# Substitutions in a minibinder against a GMP synthase family protein

The target, a GMP synthase family protein from Intrasporangiaceae: MKPLTFLVIEHEDECPPAWLGEWWEERGVVLRRIQAHAHDPARSGAAIPADVGDADALVVLGGEAGANDDADYPWLPATRDLIARTVDAGVPYLGVCLGHQLASVALGGEVRRNPNGMATGLTPVALTAAGEQDPLLSECAGSVAVQWNSDIATRFPERAVVLATAPDGSPQAVRFTPWAYGVQFHPEVTPEQFDSWWVGKPSASDPAVRARAAAASDAIHAARDDLRATWRPFAARFLDLVRDFRAPDAPGPVD

The starting binder, 64 residues with three helices: MTERERKIEELREAAIAWVELRKKLNPDYSDDFAEGLFKTINKATDHQVAKQIKYFVDFIEENS

The site spans target strand residues (Leu122 to Pro124, Val144), loops (including Ala141 to Ser143 and Ala166 to Gly169) and polar helix residues (Glu132, Asp226, Thr230). Residues numbered above 100 belong to the target, and all substitutions are in the binder. Structures and outcomes alike are computed from predicted interfaces, not measured.

## Ala44→Leu + Gln48→Ser

Ala44, in the loop before helix 3, rests on Gly142. Gln48, in helix 3, touches Gly142 and Ser143 and hydrogen-bonds to Thr230. What follows from enlarging one and shortening the other?

Predicted binding is sharply reduced, with no reliable placement on the target. Leucine may crowd Gly142, or serine may fall short of Thr230.

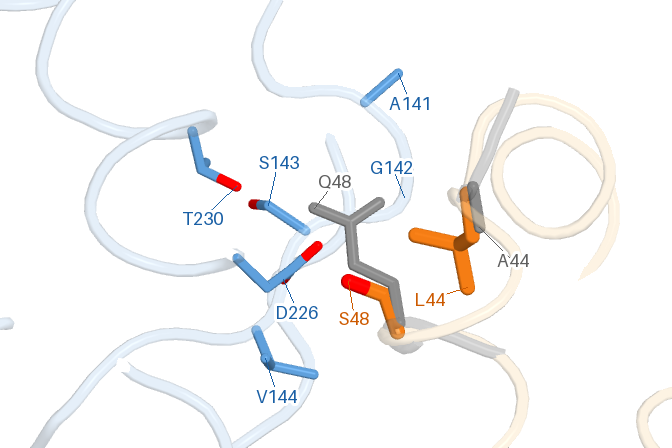
Ala44→Leu + Gln48→Ser overlaid on the earlier pose near Gly142 and Thr230, with old side chains gray, new ones orange and target residues blue. These views use one predicted model apiece and draw its polar contacts as dashes; the description keeps to bonds found in a majority of the models.

## Ala44→Tyr + Gln48→His

How do rings fare at these same positions, facing Gly142, Ser143 and Thr230?

The calculation strongly disfavors them and finds no dependable complex. Tyrosine may be too bulky, and histidine may not reproduce glutamine's hydrogen-bond geometry.

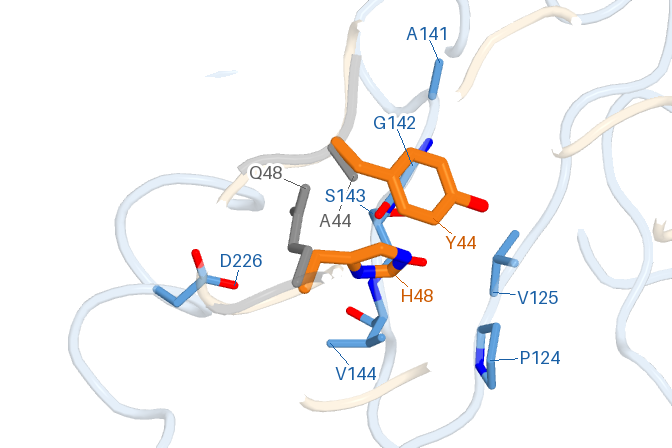
Ala44→Tyr + Gln48→His overlaid on the earlier pose near Gly142, Ser143 and Asp226.

## Trp18→Tyr

Trp18 in helix 1 lies against Pro167. What does a smaller ring bearing a hydroxyl do?

This mutant is a far poorer predicted binder than the start, and its placement is uncertain. Both rings can stack on proline, so the contacts offer no clear explanation.

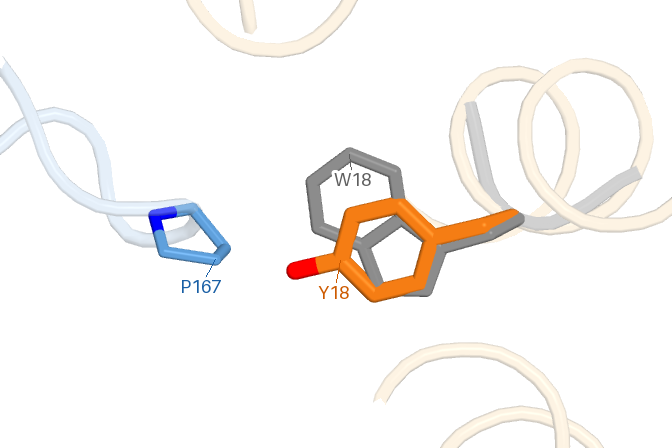
Trp18→Tyr overlaid on the earlier pose beside Pro167.

## Lys39→Tyr

Lys39 in helix 2 forms a salt bridge with Glu132. Can tyrosine take its place?

Predicted binding drops steeply, leaving no trustworthy pose. Losing the positive charge opposite the glutamate is the likely cause.

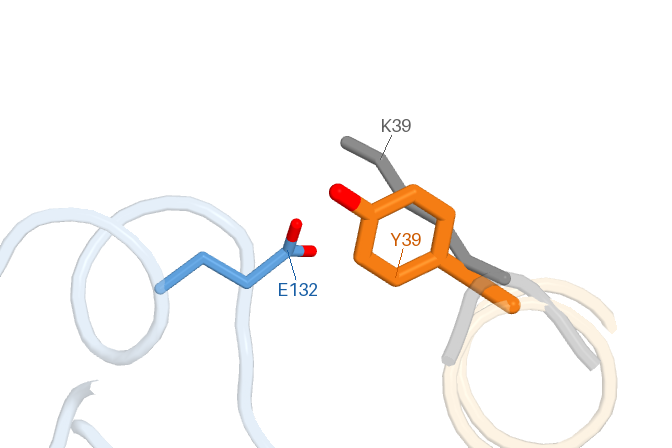
Lys39→Tyr overlaid on the earlier pose beside Glu132.

## Leu37→Phe + His47→Val

Leu37 in helix 2 grazes Ala126, while His47 in helix 3 sits against Asp226. How do phenylalanine and valine compare?

The pair is strongly favored by the calculation and becomes the running best. Both residues keep the same partners, and binder Thr40 loses touch with Glu132, so the contacts do not explain the gain. Better packing within the binder is possible, but neither substitution can be credited alone.

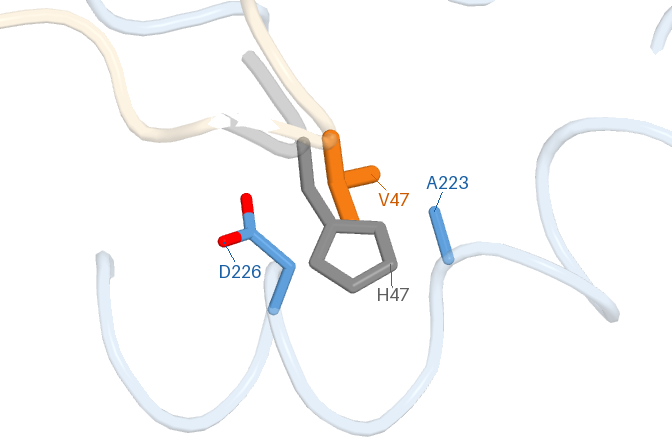
His47→Val with Ala223 and Asp226.

## Asp31→Glu + Gln48→Lys

Asp31 in helix 2 has no lasting target contact, whereas Gln48 touches Ser143 and bonds to Thr230. What comes of a longer acid and a new positive charge?

Predicted binding is greatly reduced, and the complex is poorly defined. Lysine is the likelier cause, since it replaces an interface amide and cannot accept hydrogen bonds.

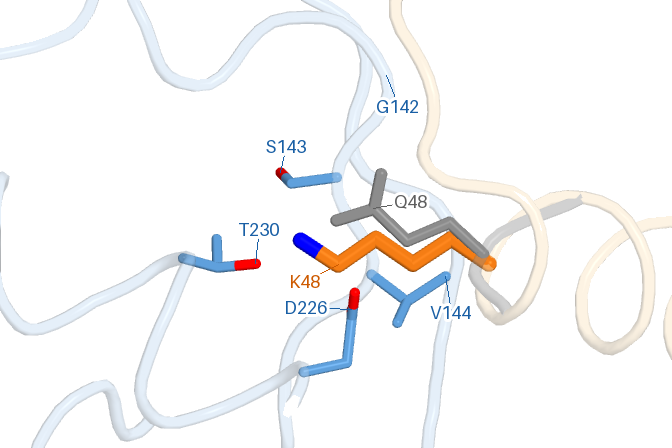
Gln48→Lys overlaid on the earlier pose near Ser143, Asp226 and Thr230.

## Trp18→Tyr, with Phe37 and Val47 present

Trp18 still lies against Pro167 in the running best. How does tyrosine fare in this background?

Predicted binding is improved, and Tyr18 is carried forward. It keeps the Pro167 contact and hydrogen-bonds to that residue's backbone. Binder Arg22 gains a bond to Asn116, and both Arg22 and Tyr29 settle against Asp168. Since the same substitution is disfavored in the starting design, its value apparently depends on the rest of the binder.

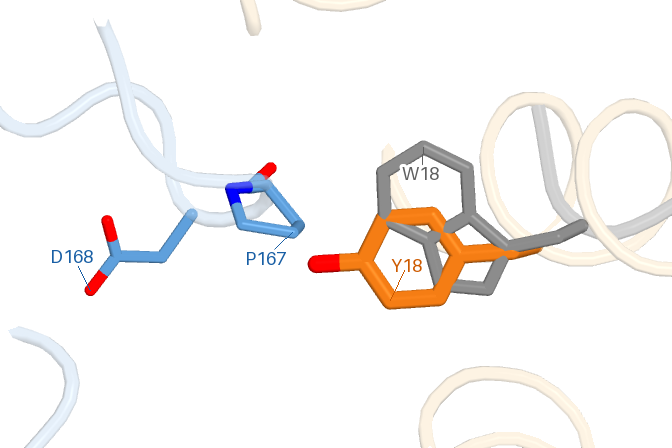
Trp18→Tyr with Pro167 and Asp168.

## Thr45→Gly + Tyr55→Phe

Loop residue Thr45 hydrogen-bonds to Asp226, and Tyr55 in helix 3 covers Thr123, Pro124 and Pro167. What happens when both hydroxyls go?

The mutant is a poorer predicted binder. Phe55 retains the ring's contacts, but Gly45 makes no steady contact, pointing to the lost bond or a looser loop.

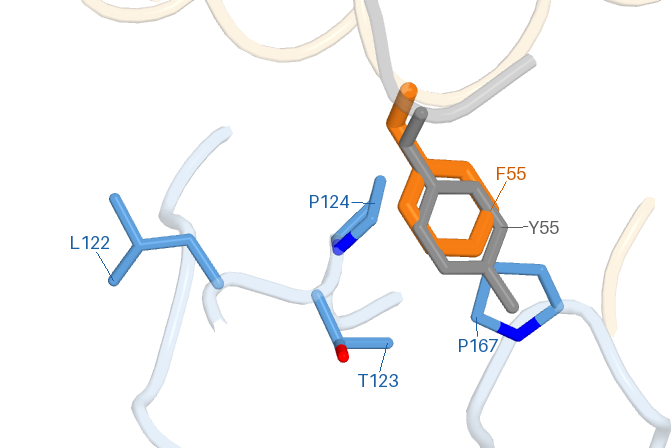
Tyr55→Phe with Thr123, Pro124 and Pro167.

## Ala44→Pro

Ala44 rests on Gly142. Does a rigid proline suit this loop position?

It is heavily disfavored by the calculation, with no convincing bound arrangement. Proline restricts the backbone and removes its amide hydrogen, which may distort the approach to helix 3.

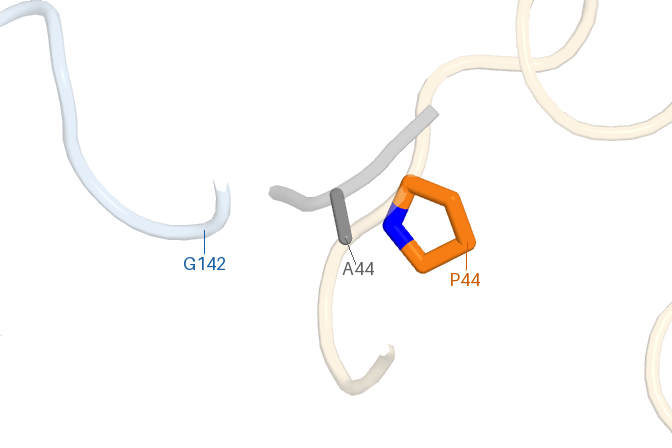
Ala44→Pro beside Gly142.

## Asp32→Ala + Tyr55→Phe

Asp32 in helix 2 only brushes Thr165, while Tyr55 covers Thr123, Pro124 and Pro167. What does trimming their polar groups do?

Predicted binding is essentially unchanged, and the running best stands. Both replacements keep the old contacts. The Tyr55 hydroxyl seems dispensable, suggesting that Gly45 accounts for the loss with Thr45→Gly + Tyr55→Phe.

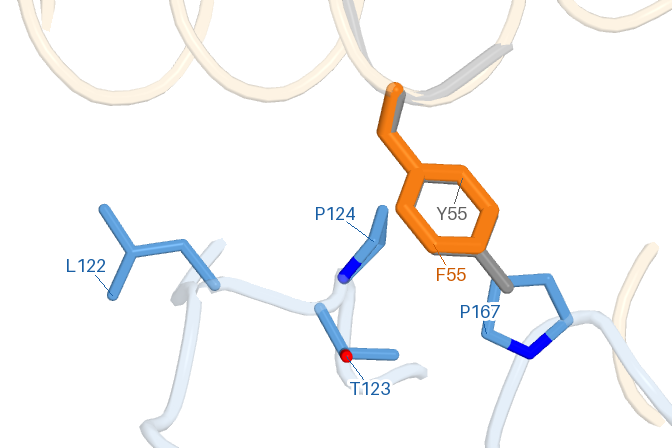
Tyr55→Phe with Leu122, Thr123, Pro124 and Pro167.

## Phe33→Ile + Lys39→Tyr

Phe33 in helix 2 nestles among Pro124, Ala126, Ala166 and Pro167, and Lys39 pairs with Glu132. What if the first loses a ring and the second gains one?

The result is a much poorer predicted binder that cannot be placed reliably. Tyr39 is already damaging alone in the starting design, so any separate cost of Ile33 is unknown.

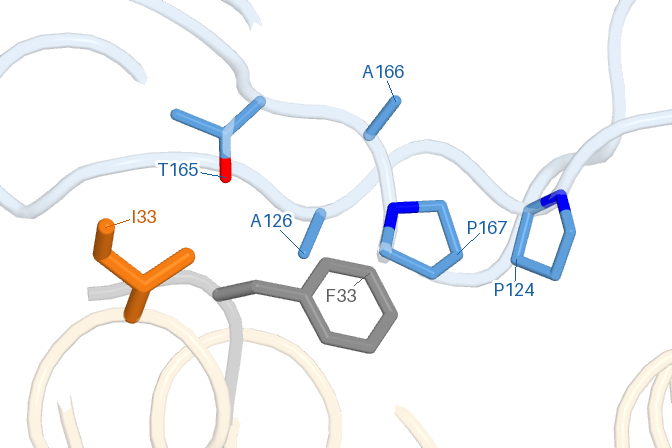
Phe33→Ile overlaid on the earlier pose near Pro124, Ala126, Ala166 and Pro167.

## Tyr29→Leu + Lys51→Met

Loop residue Tyr29 bonds to the Pro167 backbone and touches Asp168. Lys51 in helix 3 meets Leu122 and Ala219. How do nonpolar replacements perform?

The calculation has no clear preference, so neither is kept. Leu29 merely skims Asp168, while Met51 meets Val144 and Asp226. Binder Tyr18 shifts its backbone bond to Asp168, and Arg22 trades its Asn116 bond for a salt bridge with Asp168. These rearrangements may offset the losses.

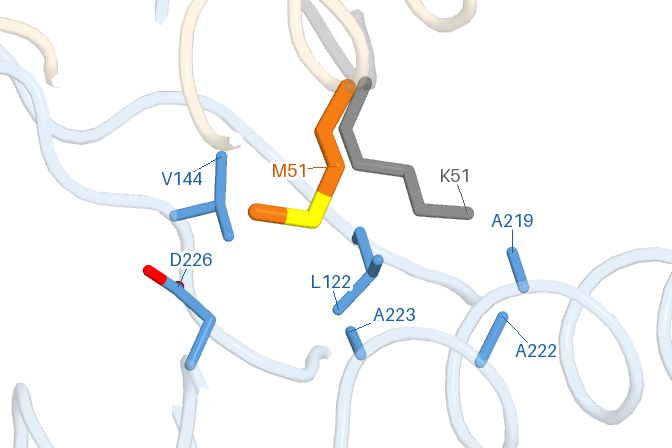
Lys51→Met with Leu122, Val144, Ala219 and Asp226.

## Ala44→Thr + Gln52→Ile

Ala44 touches Gly142. Gln52 in helix 3 contacts Pro124 and Val144 and bonds to the backbones of Gly142 and Ser143. What do branched side chains change?

Predicted binding stays about level, and the running best is retained. Thr44 and Ile52 preserve the packing, but the backbone bonds disappear, as does the bond from Thr45 to Asp226. Binder Lys51 moves from Leu122 to Val144, Ala223 and Asp226, perhaps compensating. Packing may matter more than hydrogen bonding at position 52.

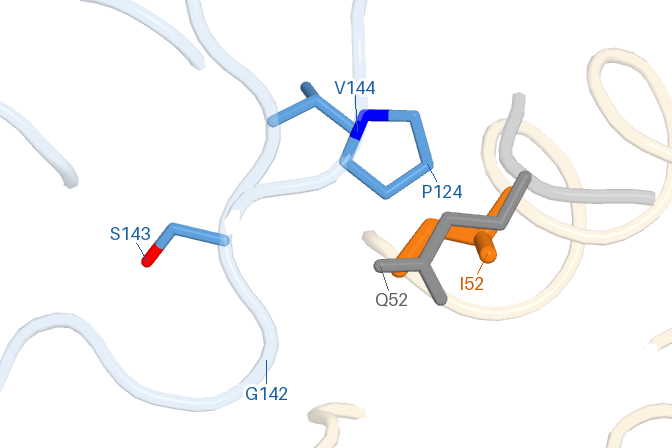
Gln52→Ile with Pro124, Gly142, Ser143 and Val144.

## Phe33→Lys + Gln48→Met

Phe33 occupies the patch around Pro124 and Pro167, and Gln48 now bonds to both Asp226 and Thr230. What results from making the first charged and the second nonpolar?

The calculation disfavors this by a wide margin and yields no credible pose. Lysine would put charge on a nonpolar surface, and methionine lacks glutamine's amide. Either could be responsible.

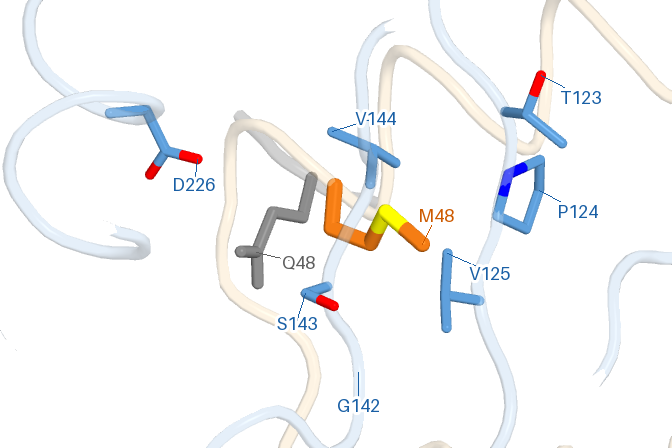
Gln48→Met overlaid on the earlier pose near Gly142, Ser143 and Asp226.

## Tyr29→Trp + Phe56→Leu

Tyr29 bonds to the Pro167 backbone, while Phe56 in helix 3 leans on the same proline. How does resizing both play out?

Predicted binding is markedly reduced. Trp29 only grazes Pro167 and Asp168, and Leu56 loses steady contact. Binder Arg22 also releases Asn116, and Gln52 leaves Val144. Because Leu29 is tolerated alongside Met51, tryptophan's bulk or the missing Phe56 ring seems a likelier cause than the lost Tyr29 bond.

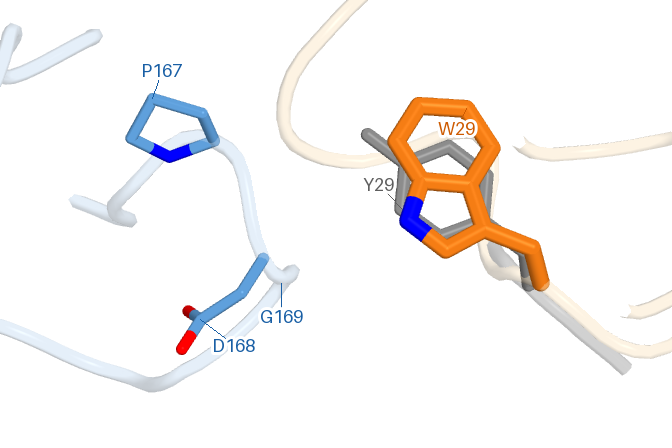
Tyr29→Trp with Pro167, Asp168 and Gly169.

## Lys39→Asn + Gln52→Arg

Lys39 pairs with Glu132, and Gln52 fits against Pro124 and Val144. What if the positive charge moves from position 39 to 52?

This is a far poorer predicted binder, and it adopts a different pose. Asn39 has no stable partner, while Arg52 lands on Pro202, near the like-charged Lys201. The lost salt bridge or arginine's size may displace the binder.

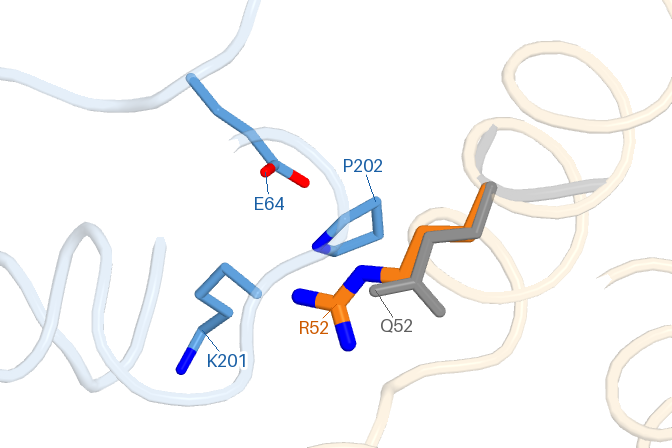
Gln52→Arg, with the old binder overlaid on the new pose, near target Glu64, Lys201 and Pro202.

## Thr40→Asn + Lys51→Ile

Thr40 in helix 2 touches Ala141, and Lys51 lies along Leu122 and Ala219. What do an amide and a branched hydrocarbon bring?

The mutant is a better predicted binder and becomes the running best. Asn40 keeps the Ala141 contact and hydrogen-bonds to Glu132, while Ile51 sits against Leu122 and Val144. Binder Gln52 loses its bond to Gly142. The added bond, the nonpolar match or both may explain the gain.

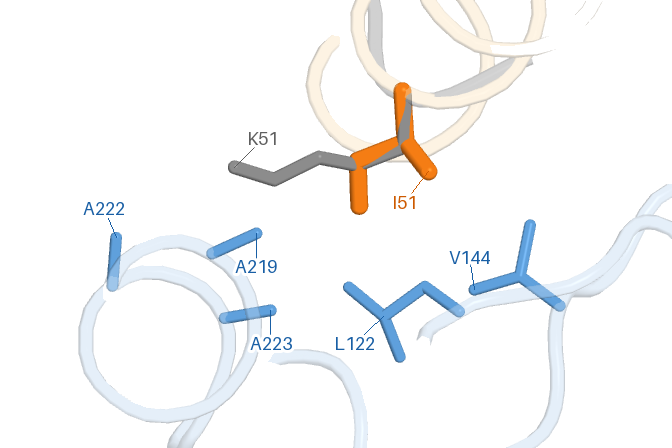
Lys51→Ile with Leu122, Val144 and Ala219.

## The overall best design

The best design combines Trp18→Tyr + Leu37→Phe + Thr40→Asn + His47→Val + Lys51→Ile. Its predicted binding is far better than the start's, and its interface is modelled with confidence.

Its sequence: MTERERKIEELREAAIAYVELRKKLNPDYSDDFAEGFFKNINKATDVQVAIQIKYFVDFIEENS

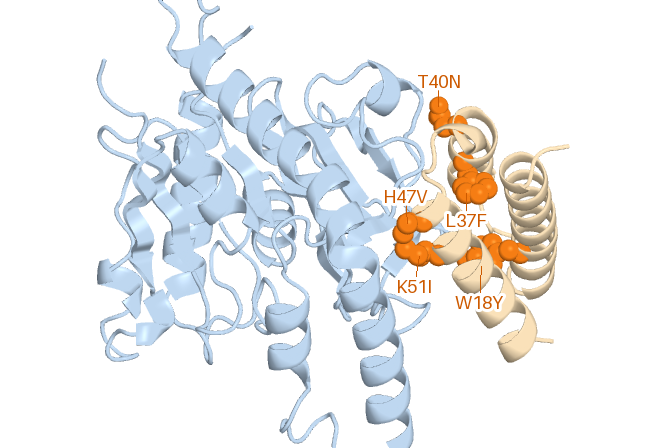
The final complex, with the target pale blue, the binder pale orange and side chains that differ from the start as orange spheres.

## What this target wants from a binder

The predictions favor aromatic side chains around target Pro124 and Pro167, supplied by binder Tyr18, Phe33, Phe56 and either tyrosine or phenylalanine at 55. Tyr18 and Tyr29 also bond to the Pro167 backbone, although Tyr18 is favored only once Phe37 and Val47 are present.

Around this patch, they favor matched partners: Lys39 at Glu132, Thr45 at Asp226, and Gln48 at Asp226 and Thr230. Asn40 beside Glu132 and nonpolar Ile51 over Leu122 and Val144 are favored as a pair. Position 44 appears to suit small residues such as alanine or threonine.

The predictions argue against proline at 44 and against removing the charge at 39. With less certainty, because the substitutions come in pairs, they also discourage replacing Gln48, removing the rings at 33 or 56, and introducing bulk at 44, glycine at 45, tryptophan at 29 or arginine at 52.